# Mutations in a two-helix minibinder against GlcG

The starting design is a 68-residue minibinder that lays two helices across the protein GlcG from Oceanospirillales. All structures, gains, losses and neutral effects described here are computed estimates, not measurements.

Target sequence: MKVRHCLTDKDVQSIANAARHFAQQHNWPVAIAIVDDGGHLLNLQRLEDAAPMTVEMATAKARTAALTRRPTQFYEELILGQGRLSFLATPMTGLLEGGLPIYVRDNVIGAIAVSGVSSAQDTQVAQSGIDALEQA

Starting binder: DERRRRAQFANFDEMRRFFRRLFRLFLREYRRLRRSGDGDGKELLRKARKKFNYYYQLFKEHERYVRR

The two are predicted to dock like this:
């Protein structure tokens, strides 16, 4: 049997609060999703004025980041930058930038993703949540 | 709220560029597969087009919601 780290409720709350605060300071209406390392939902926020479908997109990006252990930007770049259209044929749906794995050392313990504004802005909100965990 | 809408509209411009680039890639790949006769490649392209249409519909719904 292996022992692995996992996100606690306190970890999730810290990440969620920081990402929410960052998005609010910028007036970015987004959805924010946090999942465990199996891609199961731990926390979901739809900020005021975020379109309902941003929830679906944030959830999908978070799951993809967790299961593939990569930022979702990796897949967007494969598709657009390298012309790897075959990745669109996979069952994965969160193939756009905005999802980031959460690491402890070299191990993914979960993921956070954001949807609702530009891809770079979505990623900035997600990273602000991760940064709060590292400051703890 | 004008700053929020501005950020959402900038996102829509980015998404339009994204779909335009994808559409150009589909045209290039379709032309390549016609010359090669690769049936397996055509099936993968068909599946990828379905995913493209799905994302495009989500984008249109998002834009419609914001413009209300």
């Amino acid at each position: 049997m292996k022992v692995r780290h996992c996100l606690t409720d306190k970890d999730v709350q810290s990440i969620a609060n920081a990402a929410r605060h960052f998005a609010q300071q910028h007036n970015w209406p987004v959805a924010i999703a946090i999942v465990d390392d199996g891609g199961h939902l731990l926390n979901l926020q739809r900020l005021e004025d975020a379109a309902p479908m941003t929830v679906e997109m944030a959830t999908a990006k978070a799951r993809t980041a967790a299961l593939t252990r990569r930022p979702t930007q990796f897949y967007e770049e494969l598709i657009l930058g390298q012309g790897r259209l075959s990745f669109l044929a996979t069952p994965m749906t969160g193939l756009l930038e905005g999802g980031l794995p959460i690491y402890v050392r070299d191990n993914v313990i979960g993921a956070i993703a954001v949807s609702g504004v530009s891809s770079a802005q979505d990623t900035q909100v997600a990273q602000s949540g991760i940064d709060a965990l590292e400051q703890a | 709220d004008e700053r929020r809408r501005r950020a959402q509209f900038a996102n829509f411009d980015e998404m339009r560029r994204f779909f335009r680039r994808l559409f150009r890639l589909f045209l290039r790949e379709y032309r390549r597969l016609r010359r090669s006769g690769d049936g397996d490649g055509k099936e993968l392209l068909r599946k990828a087009r379905k995913k493209f249409n799905y994302y495009y519909q989500l984008f249109k719904e998002h834009e419609r919601y914001v413009r209300r």

Binder helix 1 runs from target P29 and D49, past V117, to a hydrophobic patch of target L80, L85 and L88. Helix 2 returns along target residues 88–93 and ends beside target A51–M53. Every mutation is in the binder.

## 1. R4->K and N11->A

Binder R4 forms a salt bridge with target D49, and N11 touches target V117 and S118. The calculation favors the mutant, which becomes the running best. K4 keeps the bridge, while A11 touches only V117. Alanine may suit that nonpolar neighbor, although neither mutation is tested alone.

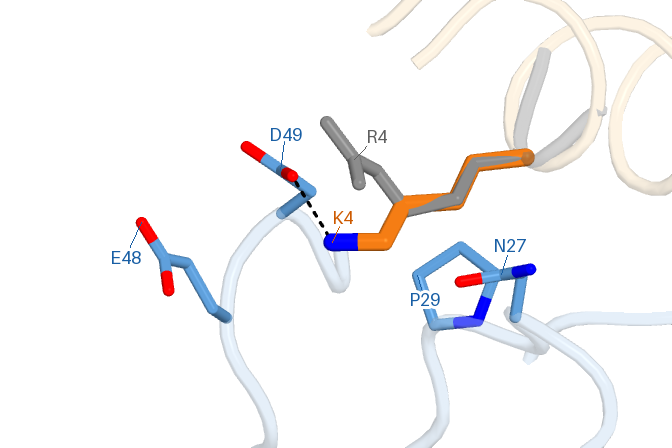
R4->K beside target N27, P29 and D49, with the old side chain gray, the new one orange and target residues blue. In every panel, a dashed line is a polar contact in that particular model; some don't hold up in repeat predictions, and the text doesn't count them.

## 2. E29->V and K51->L

Binder E29 rests on target L85, and K51 hydrogen-bonds to the backbone of target L88, T90 and M92. This pair is strongly disfavored. V29 still meets L85, but leucine cannot make the lysine's hydrogen bonds, a likely source of the penalty.

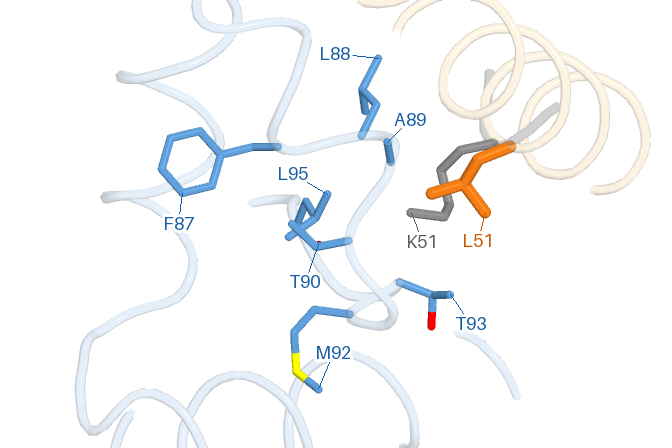
K51->L beside target L88, T90 and M92.

## 3. Q8->K and K51->M

Binder Q8 hydrogen-bonds to the backbone of target D49, as K51 does to the target's 88–92 segment. The calculation strongly disfavors replacing them. K8 still touches target P29, and M51 target L88 and T93, but neither makes the backbone bonds. Contact alone appears insufficient.

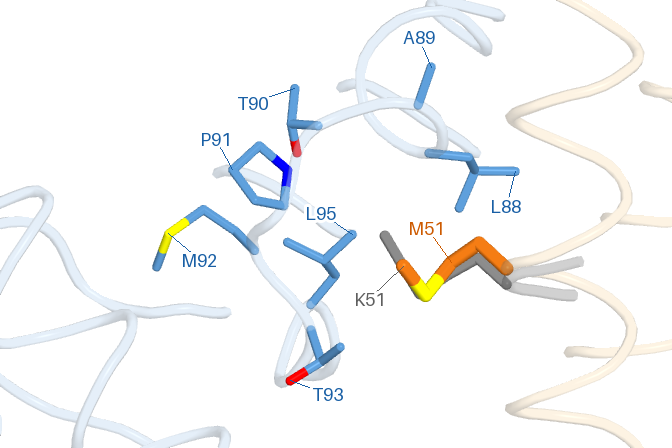
K51->M beside target L88, T90, M92 and T93.

## 4. M15->Q and E61->K

Binder M15 and E61 only graze target L96 and M53, respectively. The result is neutral, and the running best stands. Q15 has no stable target contact and K61 remains marginal, suggesting that neither position contributes much here.

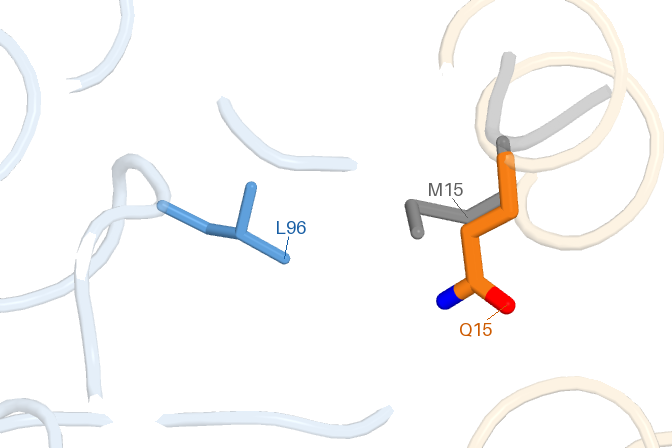
M15->Q near target L96.

## 5. K4->N and R21->F

Binder K4 pairs with target D49, while R21 lies against target L80 and bonds to its backbone. The mutant is disfavored. N4 trades the salt bridge for a hydrogen bond, and F21 touches L80 without bonding to it. Either change could be responsible.

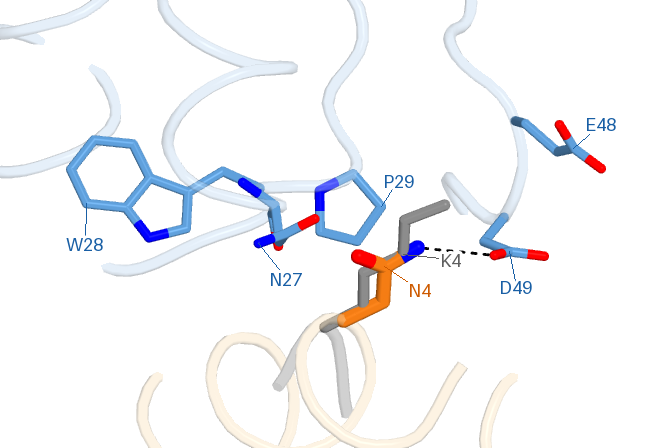
K4->N beside target N27, P29 and D49.

## 6. K4->E and Y54->H

Both original residues engage target acids: K4 bridges to D49, and Y54 hydrogen-bonds to E56. The calculation disfavors the combination. E4 puts negative charge near D49, and H54 scarcely reaches E56. Repulsion and the lost hydrogen bond are both plausible costs.

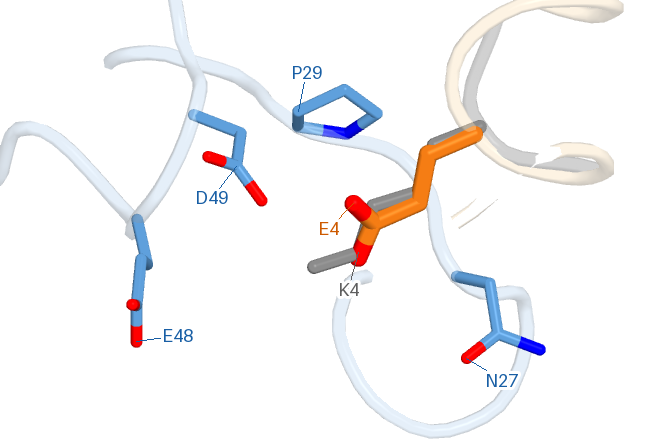
K4->E beside target N27, P29 and D49.

## 7. L44->T and H62->F

Binder L44 touches target S86 and A89, and H62 sits against target A51, M53 and G116. This mutant is favored, and both mutations carry forward. T44 retains only S86, while F62 keeps the histidine's contacts and adds target T54. A phenyl ring may better match this largely nonpolar surface, though its effect is not isolated.

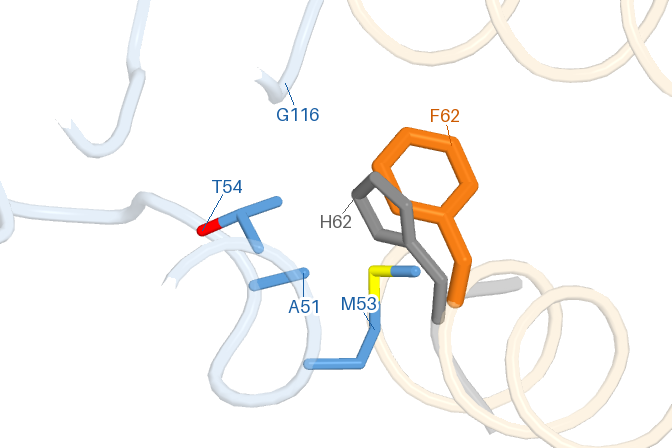
H62->F beside target A51, M53, T54 and G116.

## 8. A11->S and K51->V

Binder A11 rests on target V117, and K51 bonds to the backbone of target L88, T90 and M92. The calculation strongly disfavors this mutant. S11 gains a hydrogen bond to the V117 backbone, but V51 merely touches L88. Losing the lysine's bonds probably outweighs the gain.

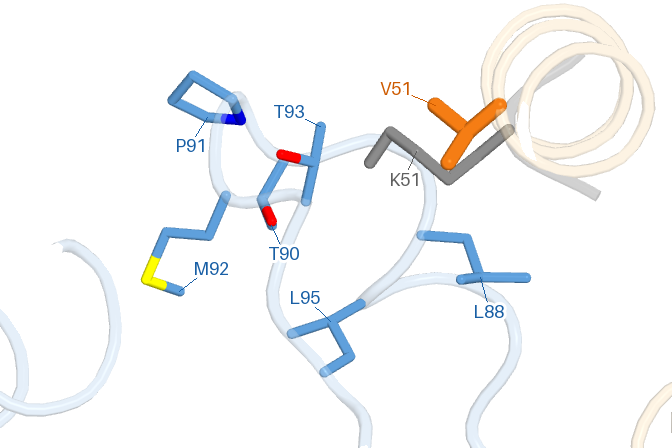
K51->V beside target L88, T90 and M92.

## 9. A11->S and K51->T

The same serine replaces A11 beside target V117, while threonine replaces the backbone-bonding K51. The mutant is disfavored, though less severely than the valine version. T51 keeps a hydrogen bond to the backbone of target L88. Because mutants 8 and 9 differ only here, the comparison suggests that this site rewards a hydrogen-bond donor.

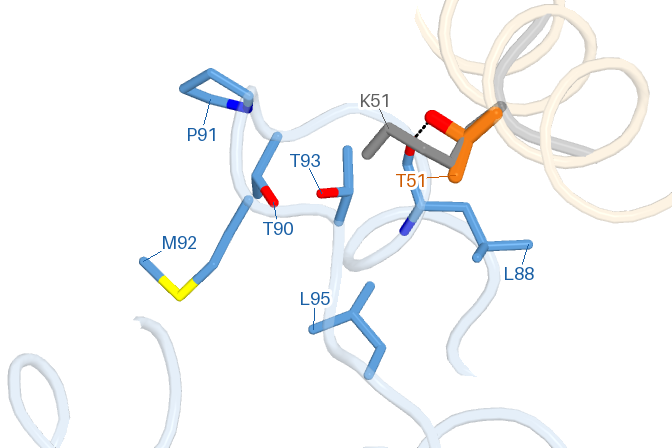
K51->T beside target L88, T90 and M92.

## 10. K4->L and F62->E

Binder K4 bridges to target D49, and F62 covers target A51, M53, T54 and G116. The calculation disfavors the pair. L4 keeps its neighbors without the salt bridge, and E62 loses T54 and G116. Placing a carboxylate against nonpolar residues is probably costly as well.

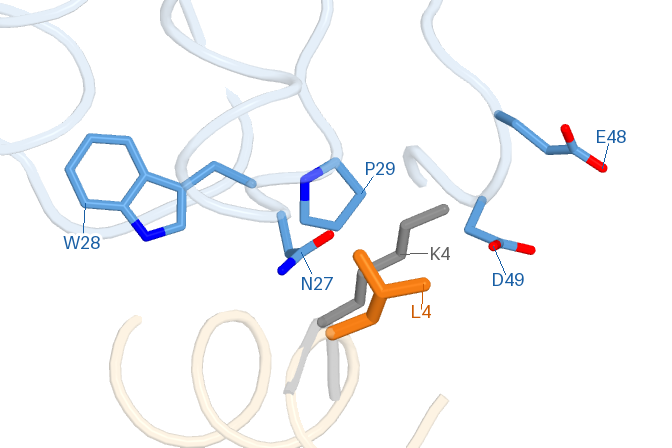
K4->L beside target N27, P29 and D49.

## 11. K51->Y and E61->G

Binder K51 bonds to the target's 88–92 backbone, and E61 now leans on target M53. These mutations are disfavored. Y51 touches target L88 and T93 but makes none of the lysine's bonds, perhaps because its hydroxyl is poorly placed. G61 nearly loses M53 and may also destabilize its helix.

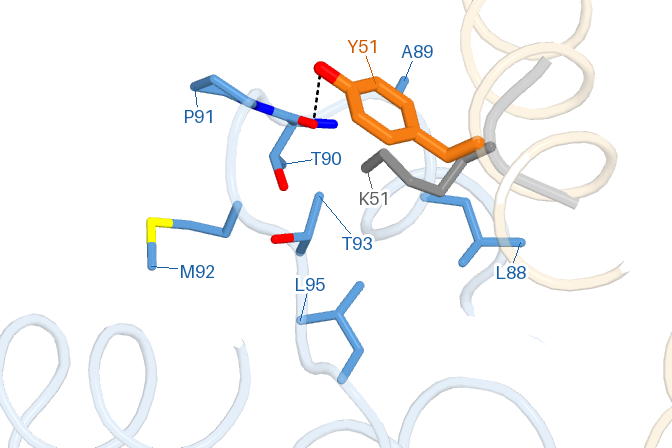
K51->Y beside target L88, T90, M92 and T93.

## 12. Q8->F and R21->F

Binder Q8 and R21 hydrogen-bond to the backbone of target D49 and L80, respectively. The double substitution is strongly disfavored. The rings keep contact with target P29 and L80, but both bonds disappear. Together with mutants 3 and 5, this suggests that polar groups matter at these positions.

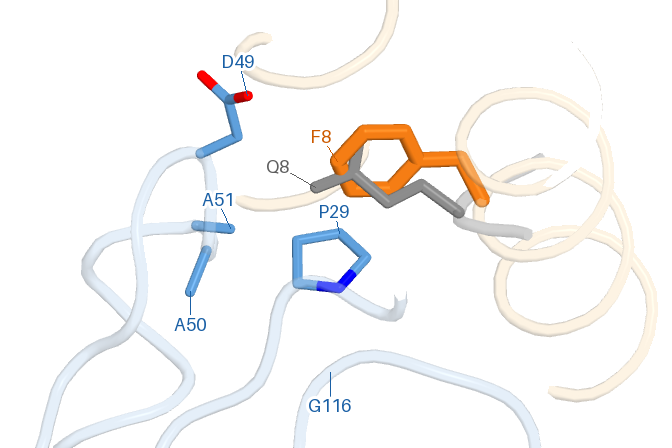
Q8->F beside target P29, D49 and A50.

## 13. L22->Q and K47->R

Binder L22 spans target L80 and L88, and K47 touches target A89. The calculation strongly disfavors the change. R47 preserves its contact, whereas Q22 loses L88. A polar amide among the target's leucines is the likelier cause.

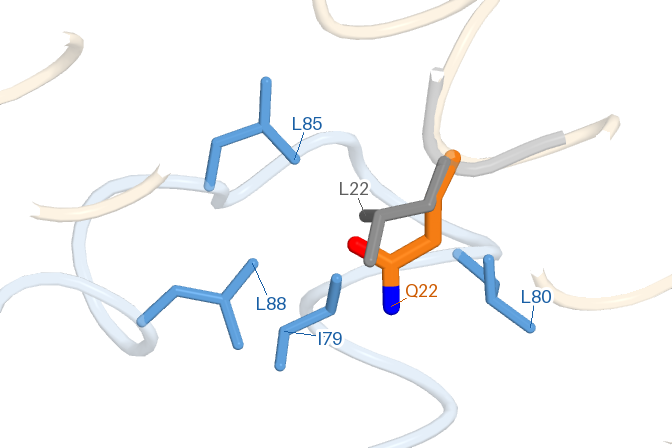
L22->Q beside target I79, L80, L85 and L88.

## 14. F18->I and Y65->W

Binder F18 touches target E76 and L80, while Y65 lies along target D49–P52. Favored by the calculation, this mutant becomes the running best. I18 keeps only L80, and W65 retains the tyrosine's contacts while adding a hydrogen bond to the D49 backbone. That bond from the indole NH may contribute to the gain, which comes despite some lost contacts with the target's leucine patch.

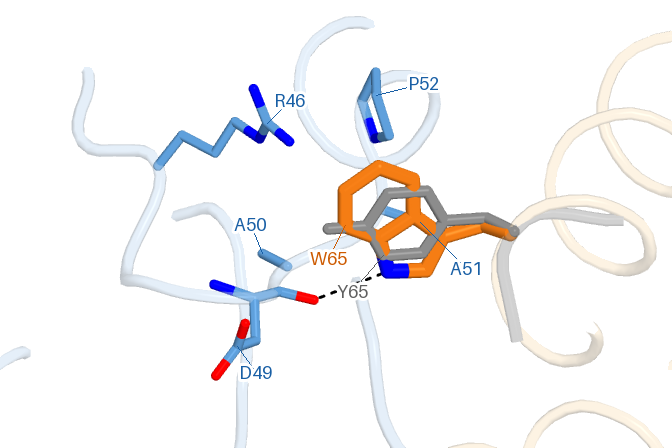
Y65->W beside target D49, A50, A51 and P52.

## 15. R3->M and A48->R

Binder R3 touches target N27, and A48 sits against target L88 and A89. The mutant is disfavored. M3 keeps N27, but R48 reaches target L85 and S86, which lose their contacts with binder F26 and T44. The long arginine may crowd a space suited to alanine.

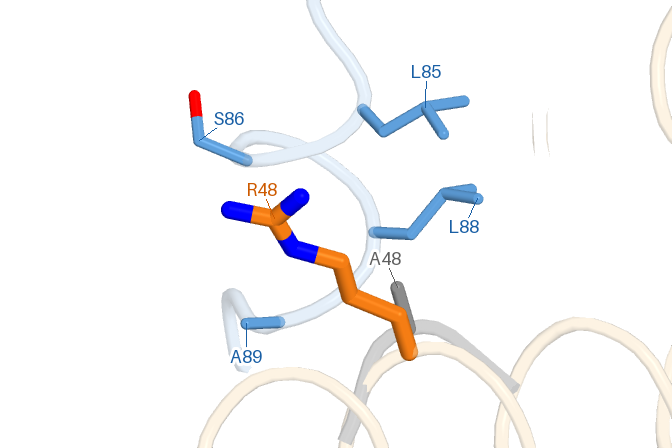
A48->R beside target L85, S86, L88 and A89.

## 16. K4->E and T44->M

Binder K4 pairs with target D49, and T44 touches target S86. The calculation shows no clear preference, so neither mutation is kept. E4 again brings like charges together, while M44 adds target A89. Either that contact offsets the repulsion, or the salt bridge matters little and mutant 6 suffers mainly from Y54->H.

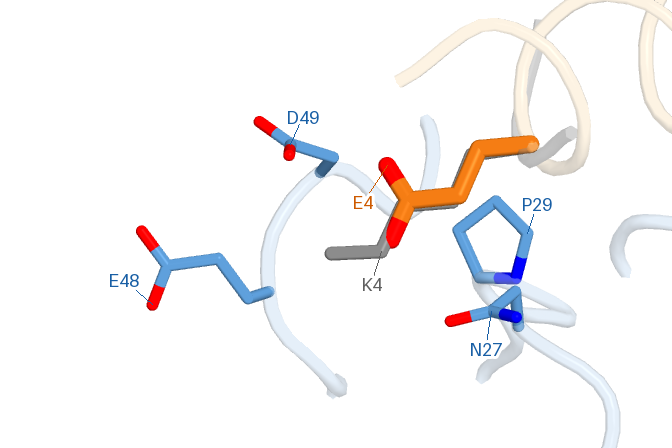
K4->E beside target N27, P29, E48 and D49.

## 17. L25->M and G41->R

Binder L25 touches target G83 and L85, whereas G41 has no stable target contact. The effect is neutral, leaving the running best unchanged. M25 additionally reaches target I79, and R41 stays uninvolved. The contacts do not explain why the extra reach brings no benefit.

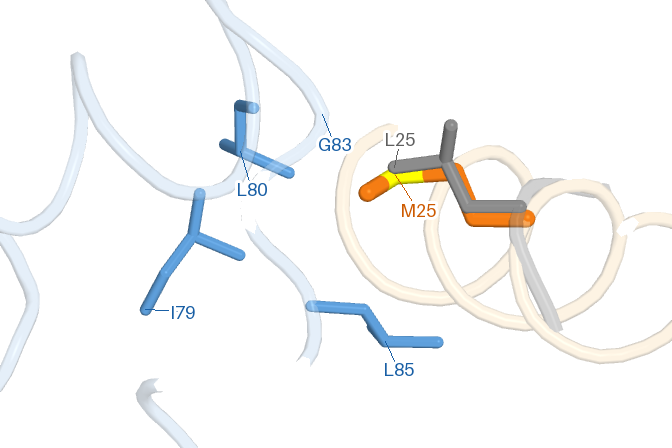
L25->M beside target I79, L80, G83 and L85.

## The final design and what the target wants

Mutant 14 is the overall best and is strongly favored over the start, with a confidently predicted interface. It carries R4->K, N11->A, F18->I, L44->T, H62->F and Y65->W.

Final binder: DERKRRAQFAAFDEMRRIFRRLFRLFLREYRRLRRSGDGDGKETLRKARKKFNYYYQLFKEFERWVRR

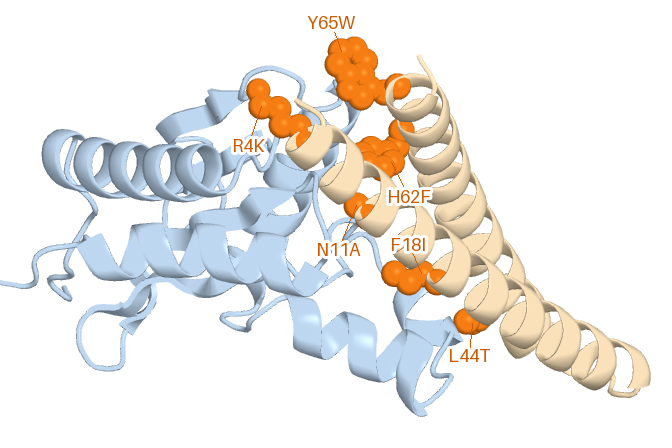
The final complex, with the target pale blue, the binder pale orange and side chains that differ from the start as orange spheres.

The predictions favor a binder that hydrogen-bonds to the target's exposed backbone. The clearest case is binder K51, which reaches target L88, T90 and M92: every mutant replacing it is disfavored. Binder Q8 and W65 at target D49, and R21 at target L80, fit the same pattern, although paired mutations leave their individual contributions uncertain.

Around these bonds, the predictions favor nonpolar binder residues: L22 at the leucine patch, F62 over target A51 and M53, and small side chains at positions 11 and 48. Binder Y54 appears worth keeping opposite target E56, while the evidence for a positive charge at position 4 is mixed. The changes to avoid are nonpolar replacements at binder positions 8, 21 and 51, a polar amide at 22, an acid at 62 and a bulky residue at 48.